# Fitting a minibinder to a 2Fe-2S ferredoxin

How does a small protein grip a surface where hydrophobic side chains, charged groups and exposed backbone lie close together? Covering the hydrophobic parts releases water, but any polar group buried along with them needs a new partner. This site on a 2Fe-2S ferredoxin poses that problem across strands, loops and a helix.

The target sequence is: MEKPKHHIFVSASFRLTGKQKGFCQGKDAAEIVQMIAEEIDNQGVSDEIMVSTTGCLNLCDQGPIVIVYPENVWYGGVTSEDAEDIVSAVLGGTVVERLVIT

The starting binder, 91 residues long, is: MRMKRVTVRQAQRRVRRAERWFDRNRANGLRLIEADPGNAFYIERNGRPIGLFLVAEDVDYGELHVVVPRLKGQRFPPSLERFLDELFASN

Structure prediction before any mutation:
Amino acid sequence: MEKPKHHIFVSASFRLTGKQKGFCQGKDAAEIVQMIAEEIDNQGVSDEIMVSTTGCLNLCDQGPIVIVYPENVWYGGVTSEDAEDIVSAVLGGTVVERLVIT
Amino acid sequence: MRMKRVTVRQAQRRVRRAERWFDRNRANGLRLIEADPGNAFYIERNGRPIGLFLVAEDVDYGELHVVVPRLKGQRFPPSLERFLDELFASN
Repeated sequence: MEKPKHHIFVSASFRLTGKQKGFCQGKDAAEIVQMIAEEIDNQGVSDEIMVSTTGCLNLCDQGPIVIVYPENVWYGGVTSEDAEDIVSAVLGGTVVERLVIT
Repeated sequence: MRMKRVTVRQAQRRVRRAERWFDRNRANGLRLIEADPGNAFYIERNGRPIGLFLVAEDVDYGELHVVVPRLKGQRFPPSLERFLDELFASN
């Protein structure tokens, strides 16, 4: 899928070679990604929403960071328990206000 | 938002091209600030973040994307828009 209607980015520490660099580690980014992907599949919207990982954005003290485009919504302090709310908010055209950072 | 599916080598090439372009355009206040070596950068203009330059990994497909989103309320100068058009048109 080249251009989904919505693209969710989960900030995680990784390298292009697949080896993780550790200065932004200590968050459950992999679990967050998996739970978001699972929720996308559970809601049957895998043709509309893509989830990807990015490298560390140097916001680790507000992390884990999740960004939603084109909505341009930035979430911090995200746990895997938030995945359902995040996906539902994308589909409903709303935001998960408790997680929003500036 | 500009987005292109790439191999690892294609991603590395685009990052190097971007680094060189921003070096040449430093006098215009444009900077590419490394947040995660080779993977994530902030685009700054006159010290203010205006966008991101990201290498993202597709969870369901296992491939990489180069993605250049703007930060909320920000605009890229025309020279940067032209560079990005060229960068995303190449292989």

All structures and binding outcomes here are computational estimates, and none has been measured. Each trial alters the best design so far, called the incumbent, and its mutations are carried forward only if the variant scores above it.

## The aromatic face of the target's sheet

What happens when A56M puts a long side chain on the binder's fourth strand? The mutation is predicted to be severely damaging. Alanine rests its methyl group against target F9, whereas the methionine variant cannot be placed on the target with any confidence. There are no new contacts to inspect, but a plausible inference is that this spot has too little room for methionine. A56 stays.

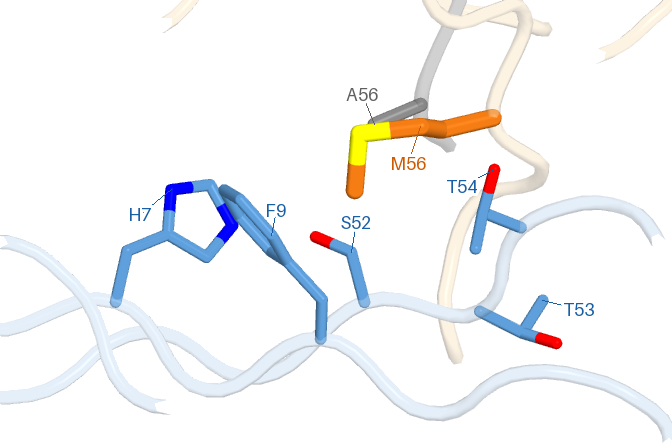
A56M is shown with the old side chain in gray, the new one in orange, and target H7, F9, S52, T53 and T54 in blue. Here and below, any dashes link polar atoms that lie close in one sampled model; the text goes by what most predictions agree on, which may be fewer bonds.

How does P69L, on the binder's fifth strand, fare? It is predicted to boost binding, and the variant becomes the incumbent. Proline touches only target Y69, while leucine reaches target F9 as well. Covering more of this aromatic surface seems to outweigh the losses elsewhere: binder M1 leaves target Y69, and the backbone of binder A35 gives up its hydrogen bond to target N58.

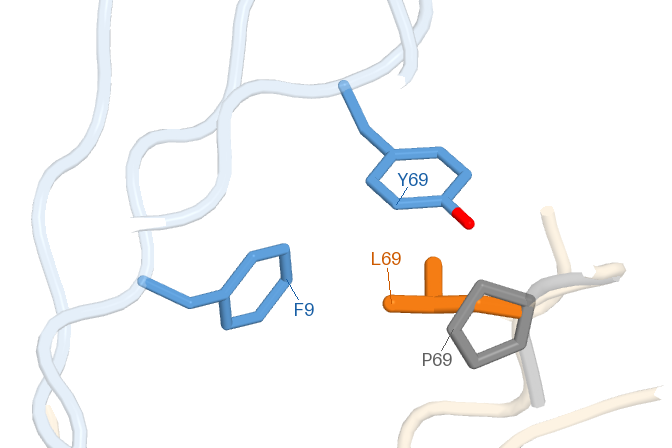
P69L is shown beside target F9 and Y69.

## The helix and the target's N-terminal end

What comes of reversing a charge in a binder loop with D60R? The variant scores above the incumbent and takes its place. Aspartate has no lasting contact with the target, but arginine forms a salt bridge with D41 on a target helix. Its length and positive charge probably let it use an acidic neighbor that aspartate would tend to repel.

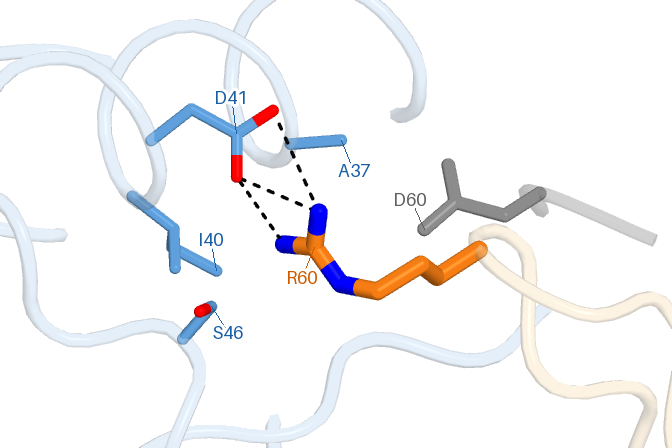
D60R is shown with target A37, I40, D41 and S46.

What about M3F/R13E, which alters the binder's first strand and first helix? The pair is predicted to be neutral and is not kept. Methionine only grazes target E2, P4 and H7, while phenylalanine lies against target K3, P4, H7 and M50. Binder position 13 makes no persistent contact in either form. Binder M1, V55 and H65 also gain contacts, so a busier interface need not be a better one.

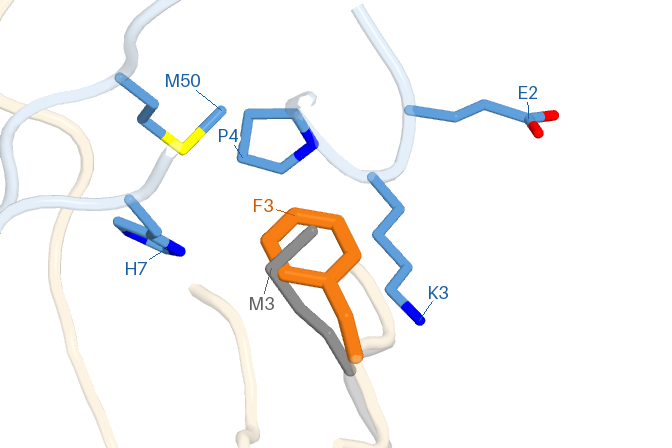
M3F is shown among target E2, K3, P4, H7 and M50.

Suppose R60F/L69W places aromatic rings opposite the target's helix and its sheet: what follows? The variant scores far below the incumbent and is dropped. Binder F60 meets target A37 and I40 but forfeits the salt bridge to D41. Binder W69 adds target I67 to F9 and Y69, yet the backbone of neighboring binder R70 loses its hydrogen bonds to target Y69 and N72. The bulky indole may displace that backbone, although the blame cannot be divided between the mutations.

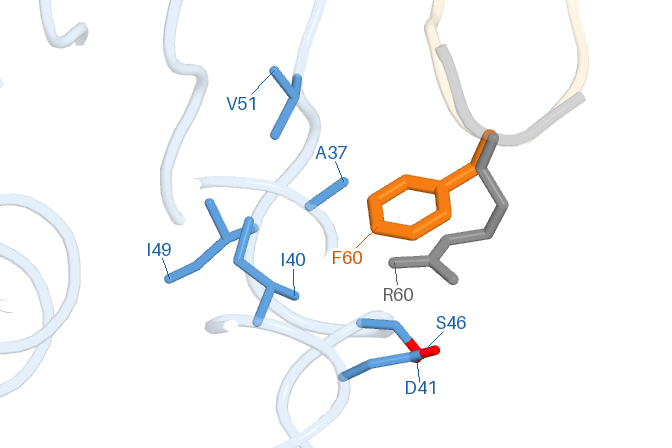
R60F is shown near target A37, I40, D41 and V51.

## The aromatic patch, the binder's helix and the loop around target C56

What does L69P do, restoring the original proline now that binder R60 is present? It is predicted to diminish binding sharply, so leucine stays. Contact with target F9 disappears, leaving only target Y69, and the earlier contacts of binder M1 and A35 return. They evidently do not compensate, which supports the idea that spanning the aromatic rings matters. Proline also lacks a backbone NH and generally suits strands poorly.

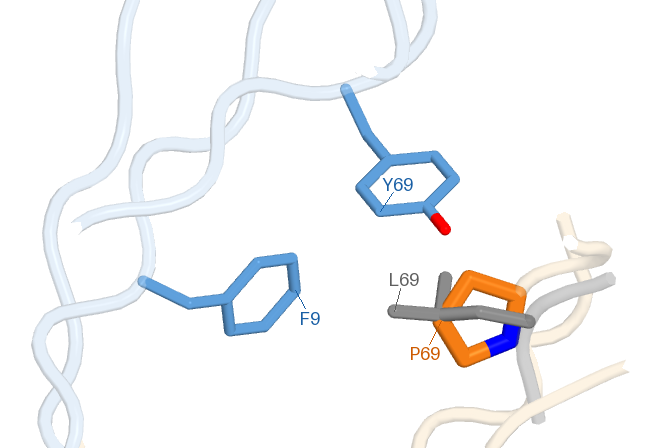
L69P is shown against target F9 and Y69.

How does R13E behave on its own? This charge reversal is predicted to be tolerated, with no gain, and the incumbent stands. Neither arginine nor glutamate engages the target steadily from this spot on the binder's helix. The result also suggests that M3F/R13E is not hiding a benefit from one mutation canceled by harm from the other.

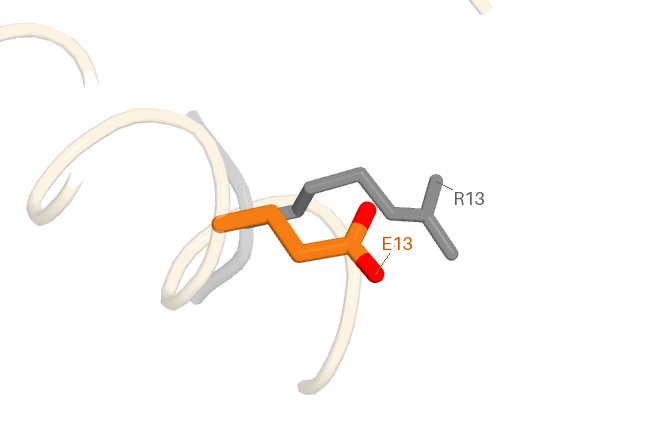
R13E is shown with no target residue near enough to be drawn.

What if D36E lengthens an acidic side chain on the binder's second strand? The mutation is predicted to be deleterious and is set aside. Aspartate sits against target G55 and C56 and hydrogen-bonds to the C56 backbone. Glutamate does the same and also touches target S13, so the contacts do not explain the decline. Holding a more flexible side chain in place is one possible cost.

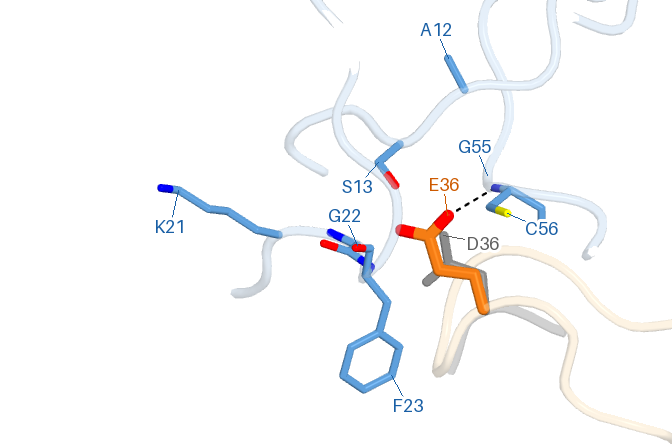
D36E is shown with nearby target residues including S13, F23, G55 and C56.

How does L69M, an exchange of one hydrophobic side chain for another, compare? It scores below the incumbent, which keeps its leucine. Methionine still touches target F9 and Y69, and binder M1 regains contact with target Y69. Nothing in those contacts accounts for the drop, though leucine's branched tip may fit the rings more snugly.

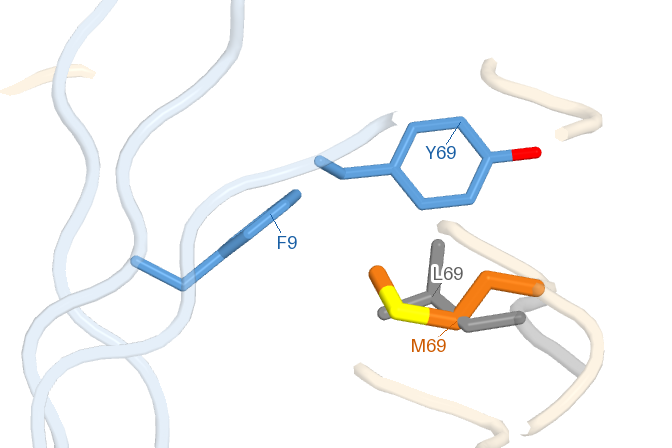
L69M is shown next to target F9 and Y69.

What is the effect of Y42I/L69D, on the binder's third and fifth strands? The pair is predicted to be highly damaging and is discarded. Binder Y42 lies against target L57 and hydrogen-bonds to its backbone, whereas isoleucine merely brushes that residue. Binder D69 keeps target Y69 but loses F9, and the backbone bonds from binder R70 to target Y69 and N72 vanish. A carboxylate is probably costly to bury against aromatic rings, but either mutation could drive the result.

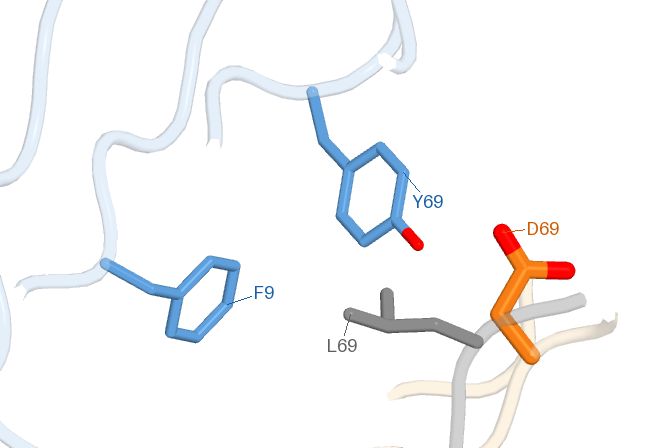
L69D is shown facing target F9 and Y69.

Where does D36S, with its short, uncharged side chain, leave the design? It is predicted to diminish binding, and aspartate is retained. Serine still touches target G55 but no longer reaches C56 or bonds to its backbone. Since the longer glutamate also falls short, aspartate appears to offer a combination of reach and geometry that suits this loop.

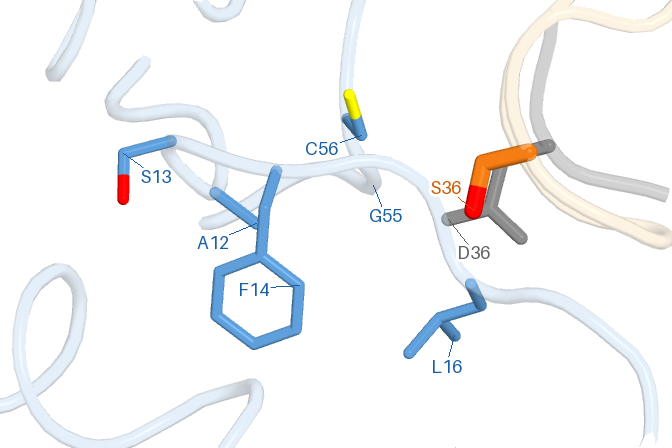
D36S is shown with target S13, F14, L16, G55 and C56.

## The target's loop backbone and adjoining strands

What do A40T/D58E, on the binder's third and fourth strands, do together? They are predicted to be advantageous, and both pass into a new incumbent. Like alanine, threonine touches target G55, but it also hydrogen-bonds to that residue's backbone. Binder position 58 rests on target M50 before and after. Elsewhere, binder N39 gains a hydrogen bond to the target G55 backbone, binder L52 meets target L57, and binder M3 settles against target M50. Glycine leaves its backbone accessible, so the added bonds are an appealing explanation, but neither mutation is tested alone.

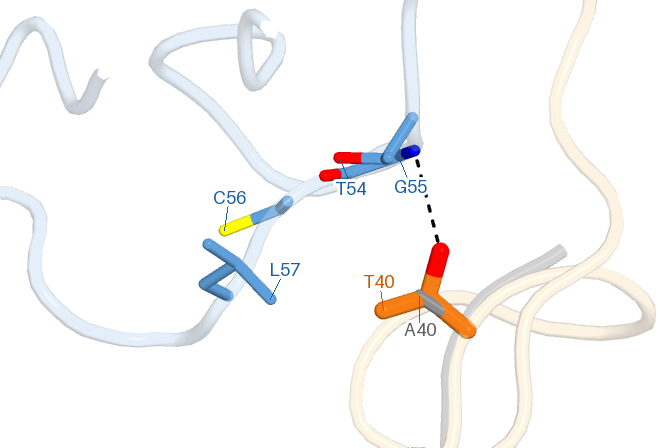
A40T is shown alongside target T54, G55, C56 and L57.

What happens when L69I moves the side chain's branch closer to the backbone? The variant scores below the incumbent and is not adopted. Isoleucine touches target F9 and Y69 as leucine does, but binder R70 loses its backbone bond to target N72. Binder M3 also leaves target M50, while binder V59 gains target S52. Because these amino acids are isomers, shape is the likely difference.

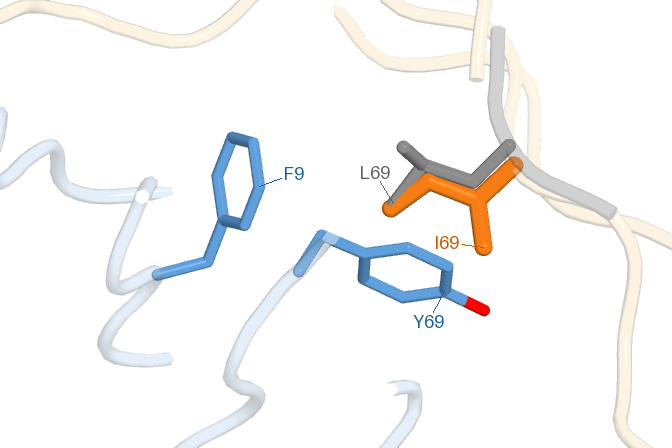
L69I is shown with target F9 and Y69.

How does the design respond to N39Q, a longer amide on the binder's third strand? The mutation is predicted to be neutral, so the incumbent stands. Asparagine's hydrogen bond to the target G55 backbone gives way to simple contact with that residue. Binder T40 meanwhile picks up target C56 and L57, which may balance the loss.

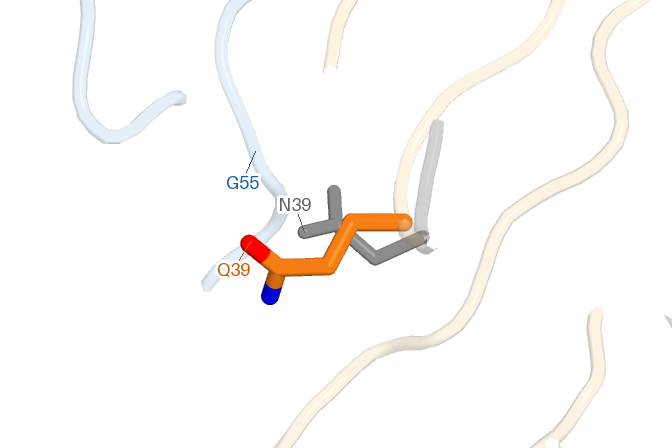
N39Q is shown beside target G55.

And what if N39V removes the amide altogether? The variant scores about level with the incumbent, and asparagine again remains. Valine gives up the bond to target G55 and leans on target F14 and L16 instead. Taken with the glutamine result, this suggests that other contacts can substitute for this particular hydrogen bond.

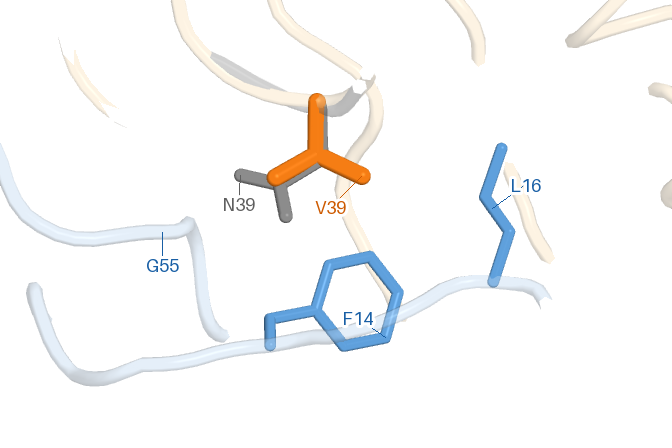
N39V is shown with target F14, L16 and G55.

What results from M3D/L52F, which puts a charge on the binder's first strand and a ring on its fourth? The pair is predicted to be strongly deleterious and is rejected. Binder position 3 trades contact with target M50 for a hydrogen bond to target H7. Binder F52 touches target L57 and W74, just as leucine does. Although binder T40 and V59 gain contacts, binder Y42 loses its hold on target L57, and binder N39 its bond to target G55. The ring may crowd Y42 away from the loop, but the new aspartate could also be responsible.

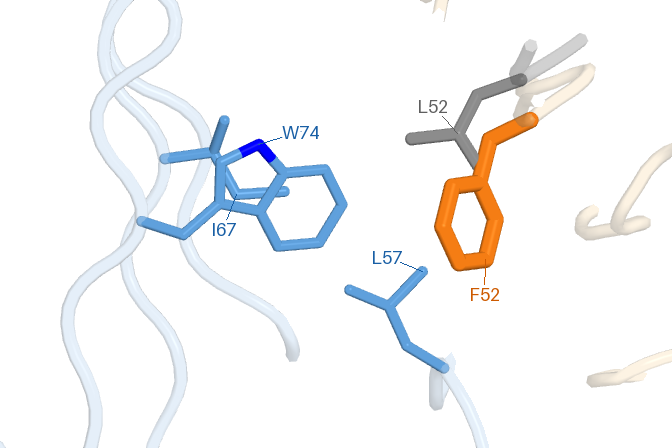
L52F is shown among target L57, I67 and W74.

## The interface as a whole

The best design overall carries A40T/D58E/D60R/P69L. It scores far above the start, and its interface is predicted with confidence.

Its sequence is: MRMKRVTVRQAQRRVRRAERWFDRNRANGLRLIEADPGNTFYIERNGRPIGLFLVAEEVRYGELHVVVLRLKGQRFPPSLERFLDELFASN

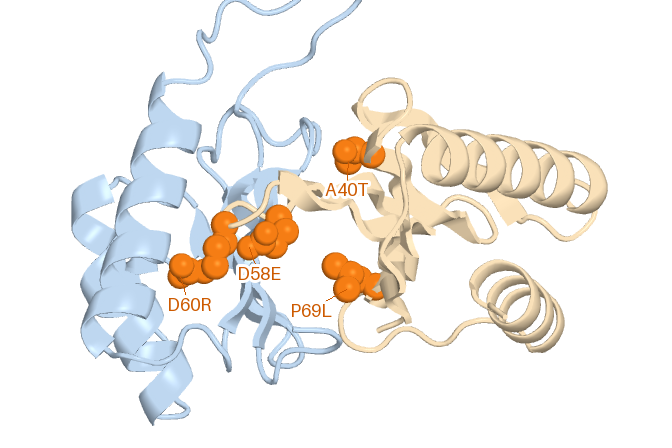
The whole final complex is shown with the target in pale blue, the binder in pale orange, and side chains that differ from the start as orange spheres.

On the target's sheet, the predictions favor closely fitted hydrophobic side chains. Binder M1, L54, A56, V67 and L69 gather around target F9, while binder L52 and L71 cover target W74. Position 56 does much better with a small alanine than with methionine. At position 69, leucine is preferred to proline, methionine and isoleucine.

Around this patch, the modeled interface relies on backbone hydrogen bonds. Binder E57 and V59 pair with target T53 and V51, and binder R70 bonds to target Y69 and N72. The target loop from G55 to L57 is best served by polar side chains that reach its backbone: aspartate at binder position 36 and, on the evidence of paired mutations, threonine at 40 and tyrosine at 42. Arginine is favored at binder position 60, opposite target D41, while positions 13 and 39 accept the replacements tried.

The predictions argue against adding bulk at binder position 56, lengthening or shortening D36, and replacing L69 even with a close relative. They also disfavor R60F/L69W, Y42I/L69D and M3D/L52F, each of which costs hydrogen bonds beyond the mutated positions.